Mutations in a minibinder against a Bacteroidota isoprenyl synthetase

Target, an isoprenyl synthetase or possibly one domain of it: MHSFDELLEYFENNLKKQKFLHEPEELYAPISYTLELGGKRIRPVLTLMACDIFGGNIENALPQAIAIEMFHNFTLIHDDIMDNAPIRRGRQTVYKKWSSNIAILSGDTLFAYAYQFAQNADKEIVKDILSVFNKTAIEVCEGQHYDLNFET

Starting binder, 92 residues: SKDKRRKKRRKKRQLKIMDLVLEIVKVLFRDYGMDPEVRDKAMKSLRKLMKLAFKIDFIGDDDDDDDKKKKKKIEDEVEEVIEMVEEVKKKK

The site is largely helical. Binder helix 1 runs from an acidic patch on the target (Asp79, Asp83, Asp147, Glu151), past target Arg43 and His72, into a hydrophobic groove lined by Ile68, Ile129, Val132 and Phe133. Binder helices 2 and 3 cover target Leu46, Met49, Ile53, Phe54 and the N-terminus. Every structure here, and every gain, loss or lack of effect, is a computational estimate and not a measurement. Each design adds mutations to the incumbent, the best binder so far, and is compared with it.

Design 1 changes Arg13 to Leu, Glu75 to Lys and Val78 to Ile. In the starting binder, Arg13 forms salt bridges with target Asp79 and Asp147 and lies against Val140 and Gln144. Glu75 hydrogen-bonds to the backbone of target Phe4, and Val78 touches target Met49 and Ile53. The modelled interface improves, and this design becomes the incumbent. Leu13 rests on target Thr75 and Val140, Lys75 pairs with target Asp5, and Ile78 makes only light contact. Binder Arg9 trades its bridge to target Asp147 for bridges to Asp79 and Asp83. A nonpolar residue may suit position 13 when a neighbor can serve the acids, but the three mutations cannot be credited separately.

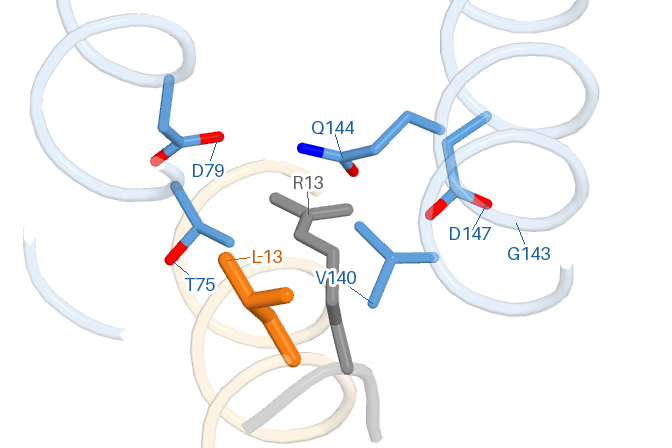
Arg13 to Leu, with the old side chain in gray, the new one in orange, and target residues including Thr75, Asp79, Val140 and Asp147 in blue. Only one of the repeated predictions is pictured each time, with dashes for its possible hydrogen bonds; the description keeps to bonds found in a majority of the models.

Design 2 changes Arg5 to Tyr and Met34 to His. Arg5 only grazes target Phe150 and Glu151, while Met34, in a loop, lies against target Phe54. The modelled interface is essentially unchanged, and neither mutation is kept. Tyr5 settles against target Asp147, Phe150 and Glu151 and hydrogen-bonds to the Asp147 backbone, whereas His34 has no stable partner. A gain may offset a loss, or both positions may matter little.

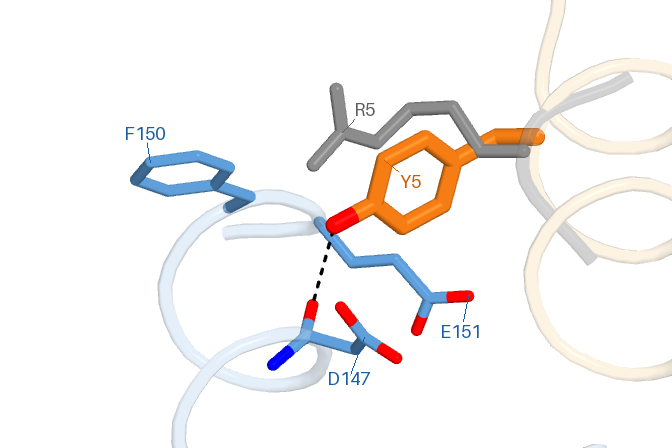
Arg5 to Tyr, beside target Asp147, Phe150 and Glu151.

Design 3 changes Leu13, which sits on target Thr75 and Val140, to Tyr. The modelled interface deteriorates, so Leu13 stays. The tyrosine reaches toward target Gly143 and Gln144, hydrogen-bonding to their backbone and to Asp147. Meanwhile binder Arg9 shifts from target Asp79 to Asp147, and binder Lys12 loses its bridge to Asp147. The new hydrogen bonds apparently do not repay the loss of compact nonpolar packing and the disturbance of nearby charge pairs.

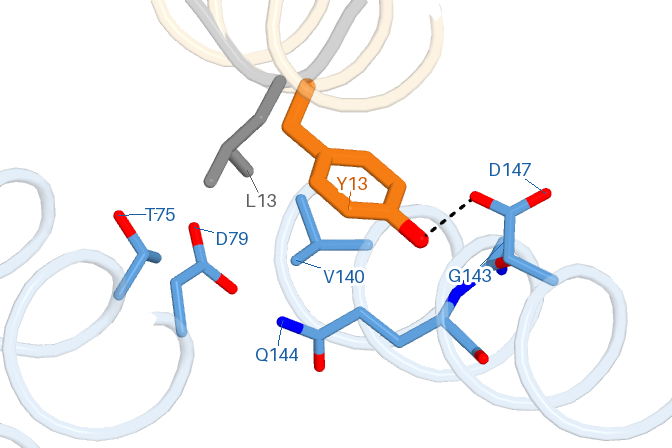
Leu13 to Tyr, among target Thr75, Val140, Gly143, Gln144 and Asp147.

In design 4, Leu20 becomes His. The leucine occupies the target groove, touching Ile68, Phe71, Val132, Phe133 and Thr136. Here the modelled interface deteriorates, and the mutation is dropped. His20 retains the last three of those partners but loses Ile68 and Phe71. A flat, polar ring probably fills this greasy space less well than leucine, and burying its nitrogens without hydrogen-bond partners would carry a cost.

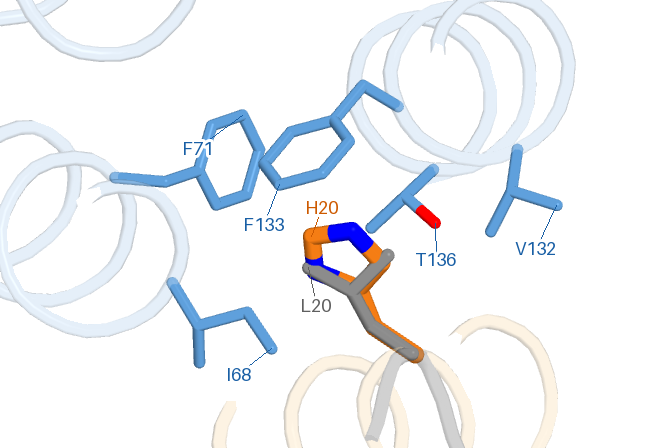
Leu20 to His, with target Ile68, Phe71, Val132, Phe133 and Thr136.

Design 5 changes Arg10 to Leu and Ile17 to Thr. In the incumbent, Arg10 bridges to target Asp79 and Asp80 but also lies near the like charge of target Arg88. Ile17 contacts target Arg43, Phe71 and His72. With this pair the modelled interface improves, giving a new incumbent. Leu10 only brushes target Leu76, Asp79 and Arg88. Thr17 still packs against target Phe71 and His72 and now hydrogen-bonds to Arg43 and His72. Threonine keeps a branched shape while offering a hydroxyl to polar neighbors, and leucine removes a possible repulsion. Either change, or both, could account for the gain.

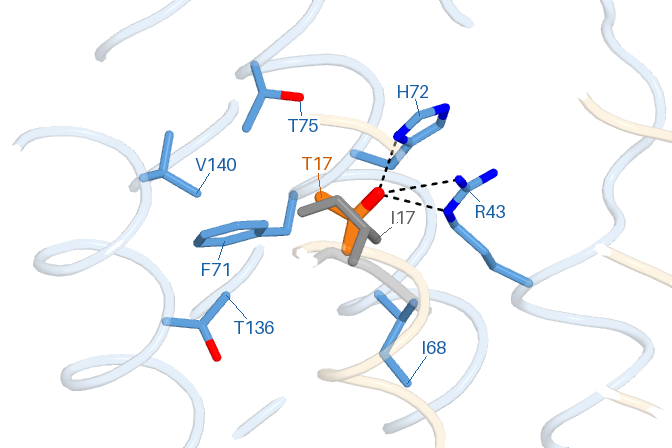
Ile17 to Thr, near target Arg43, Phe71 and His72.

Design 6 changes Lys89 to Arg near the end of helix 3, where the lysine hydrogen-bonds to the backbone of target Asp52 and Ile53. The modelled interface holds steady, and the incumbent keeps its lysine. Arg89 makes only glancing contact with target Met1, Asp52, Ile53 and Gly55. The lost hydrogen bonds seem to be worth little, perhaps because water competes for them at the edge of the site.

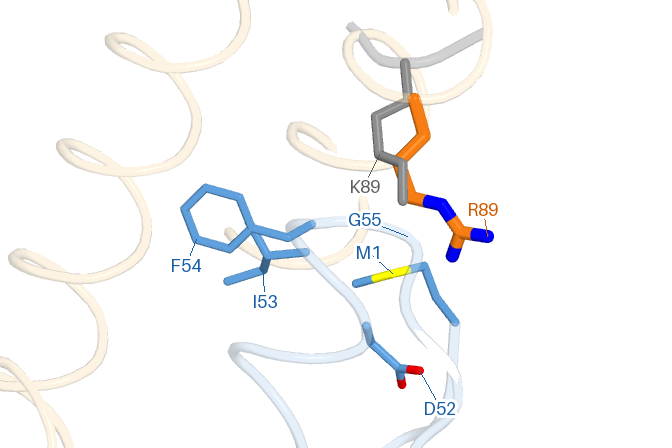
Lys89 to Arg, beside target Met1, Asp52, Ile53 and Gly55.

Design 7 changes Ala42, a helix 2 residue touching target Phe54, to Tyr. The modelled interface improves, and the design takes over as incumbent. Tyr42 covers both Ile53 and Phe54 of the target. In addition, binder Tyr32 now reaches target Phe54 and binder Lys89 packs against target Ile53. As the only mutation, Tyr42 earns the credit, probably because a larger side chain buries hydrophobic surface that alanine leaves open.

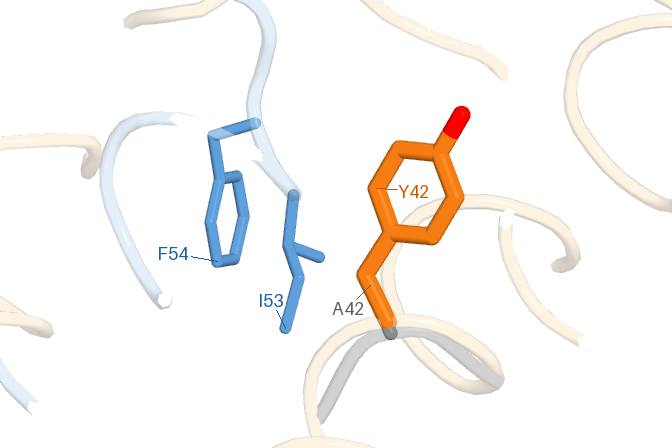
Ala42 to Tyr, next to target Ile53 and Phe54.

Design 8 changes Leu28 to Met and Tyr42 to Leu. Leu28 contacts target Gln64 and Ile129, and Tyr42 lies over target Ile53 and Phe54. No clear change in the modelled interface results, and the incumbent stands. Met28 keeps target Gln64 and exchanges Ile129 for Ala61, while Leu42 has the same partners as the tyrosine. This suggests that position 42 needs hydrophobic bulk more than an aromatic ring, although the second mutation could mask a difference.

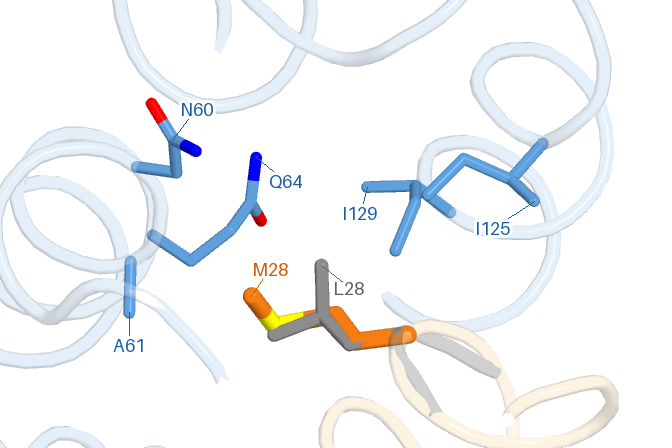
Leu28 to Met, with target Ala61, Gln64 and Ile129.

In design 9, Lys12, which forms a salt bridge with target Asp147, becomes Arg. The modelled interface stays about the same, so the mutation is not adopted. Arg12 makes the same bridge, and either positive side chain appears adequate.

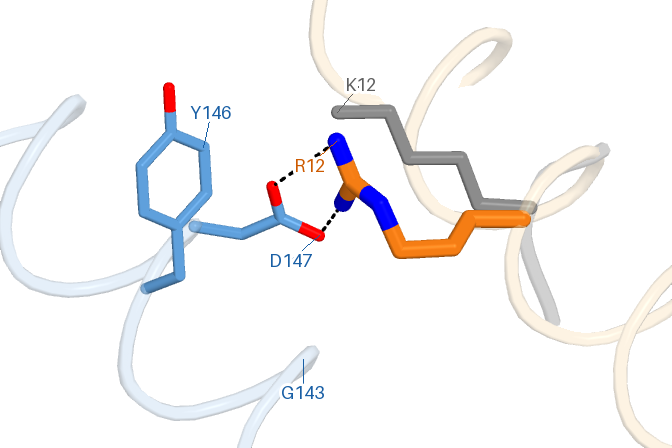
Lys12 to Arg, near target Gly143, Tyr146 and Asp147.

Design 10 changes Ile24 to Thr. The isoleucine sits in the groove against target Gln64, Ile68, Ile129, Val132 and Phe133. The effect on the modelled interface is neutral, and Ile24 remains. Thr24 keeps only target Gln64 and Ile68. The contacts do not explain why giving up so much packing costs so little.

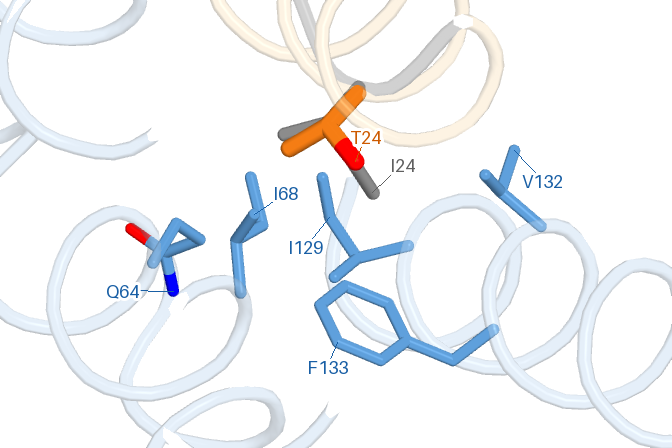
Ile24 to Thr, among target Gln64, Ile68, Ile129, Val132 and Phe133.

Design 11 changes Val27, which touches target Ile125, Asp128 and Ile129, to Ile. The modelled interface neither improves nor deteriorates, leaving the incumbent in place. Ile27 extends to target Val132, but binder Leu28 loses target Ile129. The extra carbon may simply redistribute packing between neighbors.

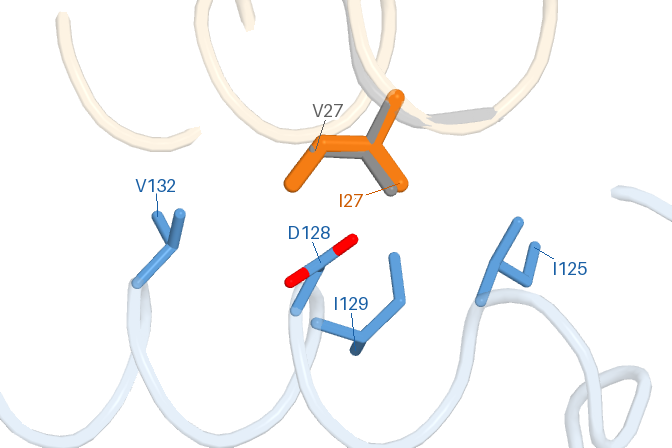
Val27 to Ile, with target Ile125, Asp128, Ile129 and Val132.

Design 12 changes Arg9 to Glu, Glu23 to Leu and Lys89 to Phe. Arg9 bridges to target Asp79, Asp83 and Glu151 and lies along Gln144 and Asp147. Glu23 touches target Val132, and Lys89 contacts target Met1 and Ile53 and bonds to the backbone of Asp52 and Ile53. The modelled interface deteriorates sharply, and all three are discarded. Glu9 has no salt bridges and scarcely reaches target Gly143, Leu23 keeps target Val132, and Phe89 only grazes target Ile53. Placing a negative charge in an acidic patch is the likeliest cause, though this design does not isolate it.

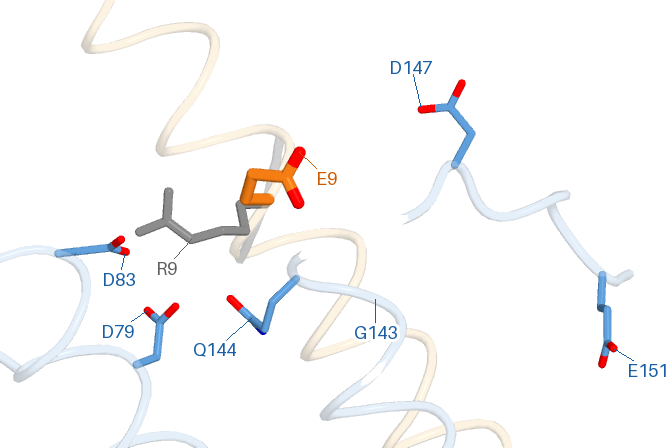
Arg9 to Glu, facing target Asp79, Asp83, Gly143, Asp147 and Glu151.

Design 13 changes Arg9 to Lys and Val27 to Ile, starting from the same arginine salt bridges and the valine's contacts with target Ile125, Asp128 and Ile129. This time the modelled interface is little altered, and the incumbent is retained. Lys9 keeps the bridges to target Asp79 and Asp83, loses Glu151 and hydrogen-bonds to Gln144. Ile27 behaves as it does alone. Since that mutation is neutral by itself, positive charge at position 9 seems more important than the particular side chain carrying it.

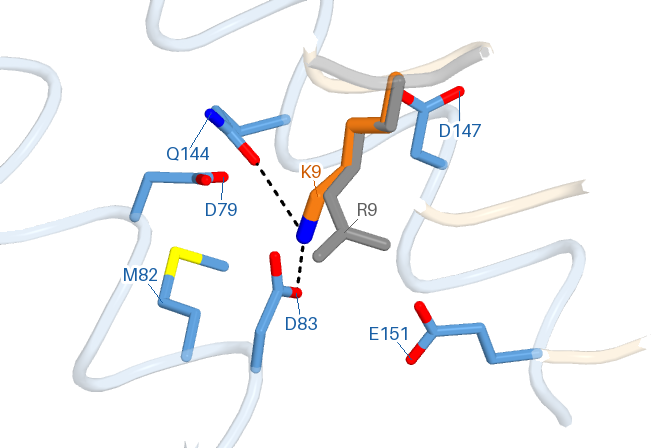
Arg9 to Lys, facing target Asp79, Asp83, Gln144, Asp147 and Glu151.

Design 14 changes Arg39, which lies against target Phe54 from helix 2, to Ala. The modelled interface deteriorates by a wide margin, and Arg39 is kept. Ala39 has no lasting target contact, and the effects spread along the binder. Met18 loses target Leu46, Leu28 loses target Ile129, Phe29 loses target Cys51, and binder Asp31 comes near the like charges of target Asp122 and Glu124. Arginine's long chain and flat charged group can both cover an aromatic ring, and the scattered losses suggest that it also helps position the binder.

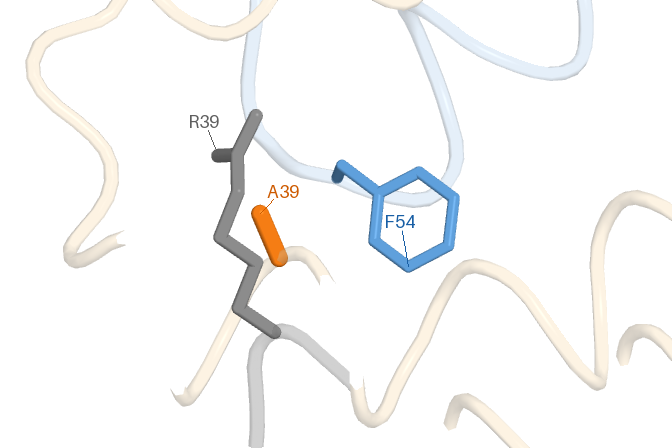
Arg39 to Ala, beside target Phe54.

Design 15 changes Leu10 to Asn, Leu49 to Phe and Asp57 to Glu. Leu10 is in light contact with target Leu76, Asp79 and Arg88, and Leu49 touches target Met49. Asp57 packs against target Ile42 and bridges to Arg43. A large deterioration of the modelled interface follows, and none is carried forward. Asn10 is as loosely engaged as the leucine, Phe49 adds target Leu46, and Glu57 keeps its bridge but loses target Ile42. Elsewhere, binder Val21, Lys75 and Val85 lose target Leu46, Asp5 and Met1, respectively. The larger side chains may displace the helices, but the contacts single out no one cause.

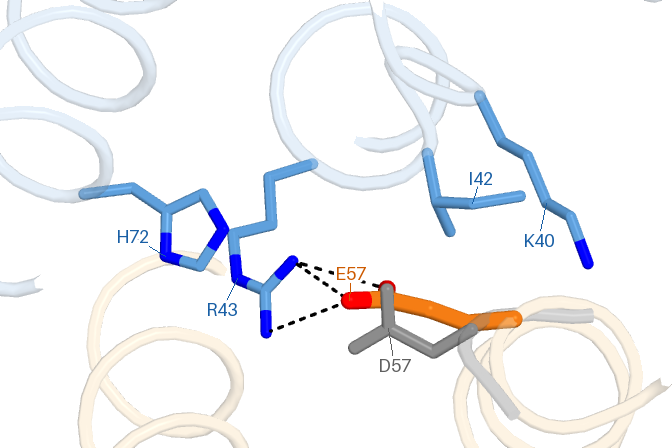
Asp57 to Glu, near target Lys40, Ile42, Arg43 and His72.

The best binder overall is design 7, which carries Leu10, Leu13, Thr17, Tyr42, Lys75 and Ile78. Its modelled interface is greatly improved over the start and is predicted with confidence.

Final binder: SKDKRRKKRLKKLQLKTMDLVLEIVKVLFRDYGMDPEVRDKYMKSLRKLMKLAFKIDFIGDDDDDDDKKKKKKIKDEIEEVIEMVEEVKKKK

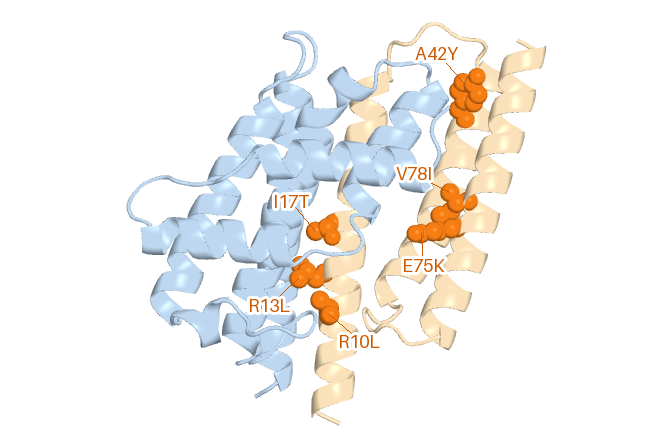
The final complex, with the target in pale blue, the binder in pale orange and the side chains that differ from the start as orange spheres.

Along binder helix 1, the predictions favor a positive residue at position 9 facing target Asp79 and Asp83, with either Lys or Arg at 12 facing Asp147. They favor leucine at 13 on target Thr75 and Val140, and leucine at 20 in the hydrophobic groove. Thr17, hydrogen-bonding to target Arg43 and His72, is favored together with Leu10. Around target Ile53 and Phe54, they favor Arg39 and a bulky, largely hydrophobic residue at binder position 42. Binder Lys75, paired with target Asp5, and Ile78 are supported only in combination with Leu13. Binder positions 24, 27 and 89 tolerate modest substitutions.

The predictions disfavor tyrosine at 13, histidine at 20, alanine at 39 and, with less certainty, a negative charge at 9. The combination of Asn10, Phe49 and Glu57 is also best avoided. Throughout, they reward side chains that match the local charge and shape without unsettling their neighbors, more than they reward added contacts alone.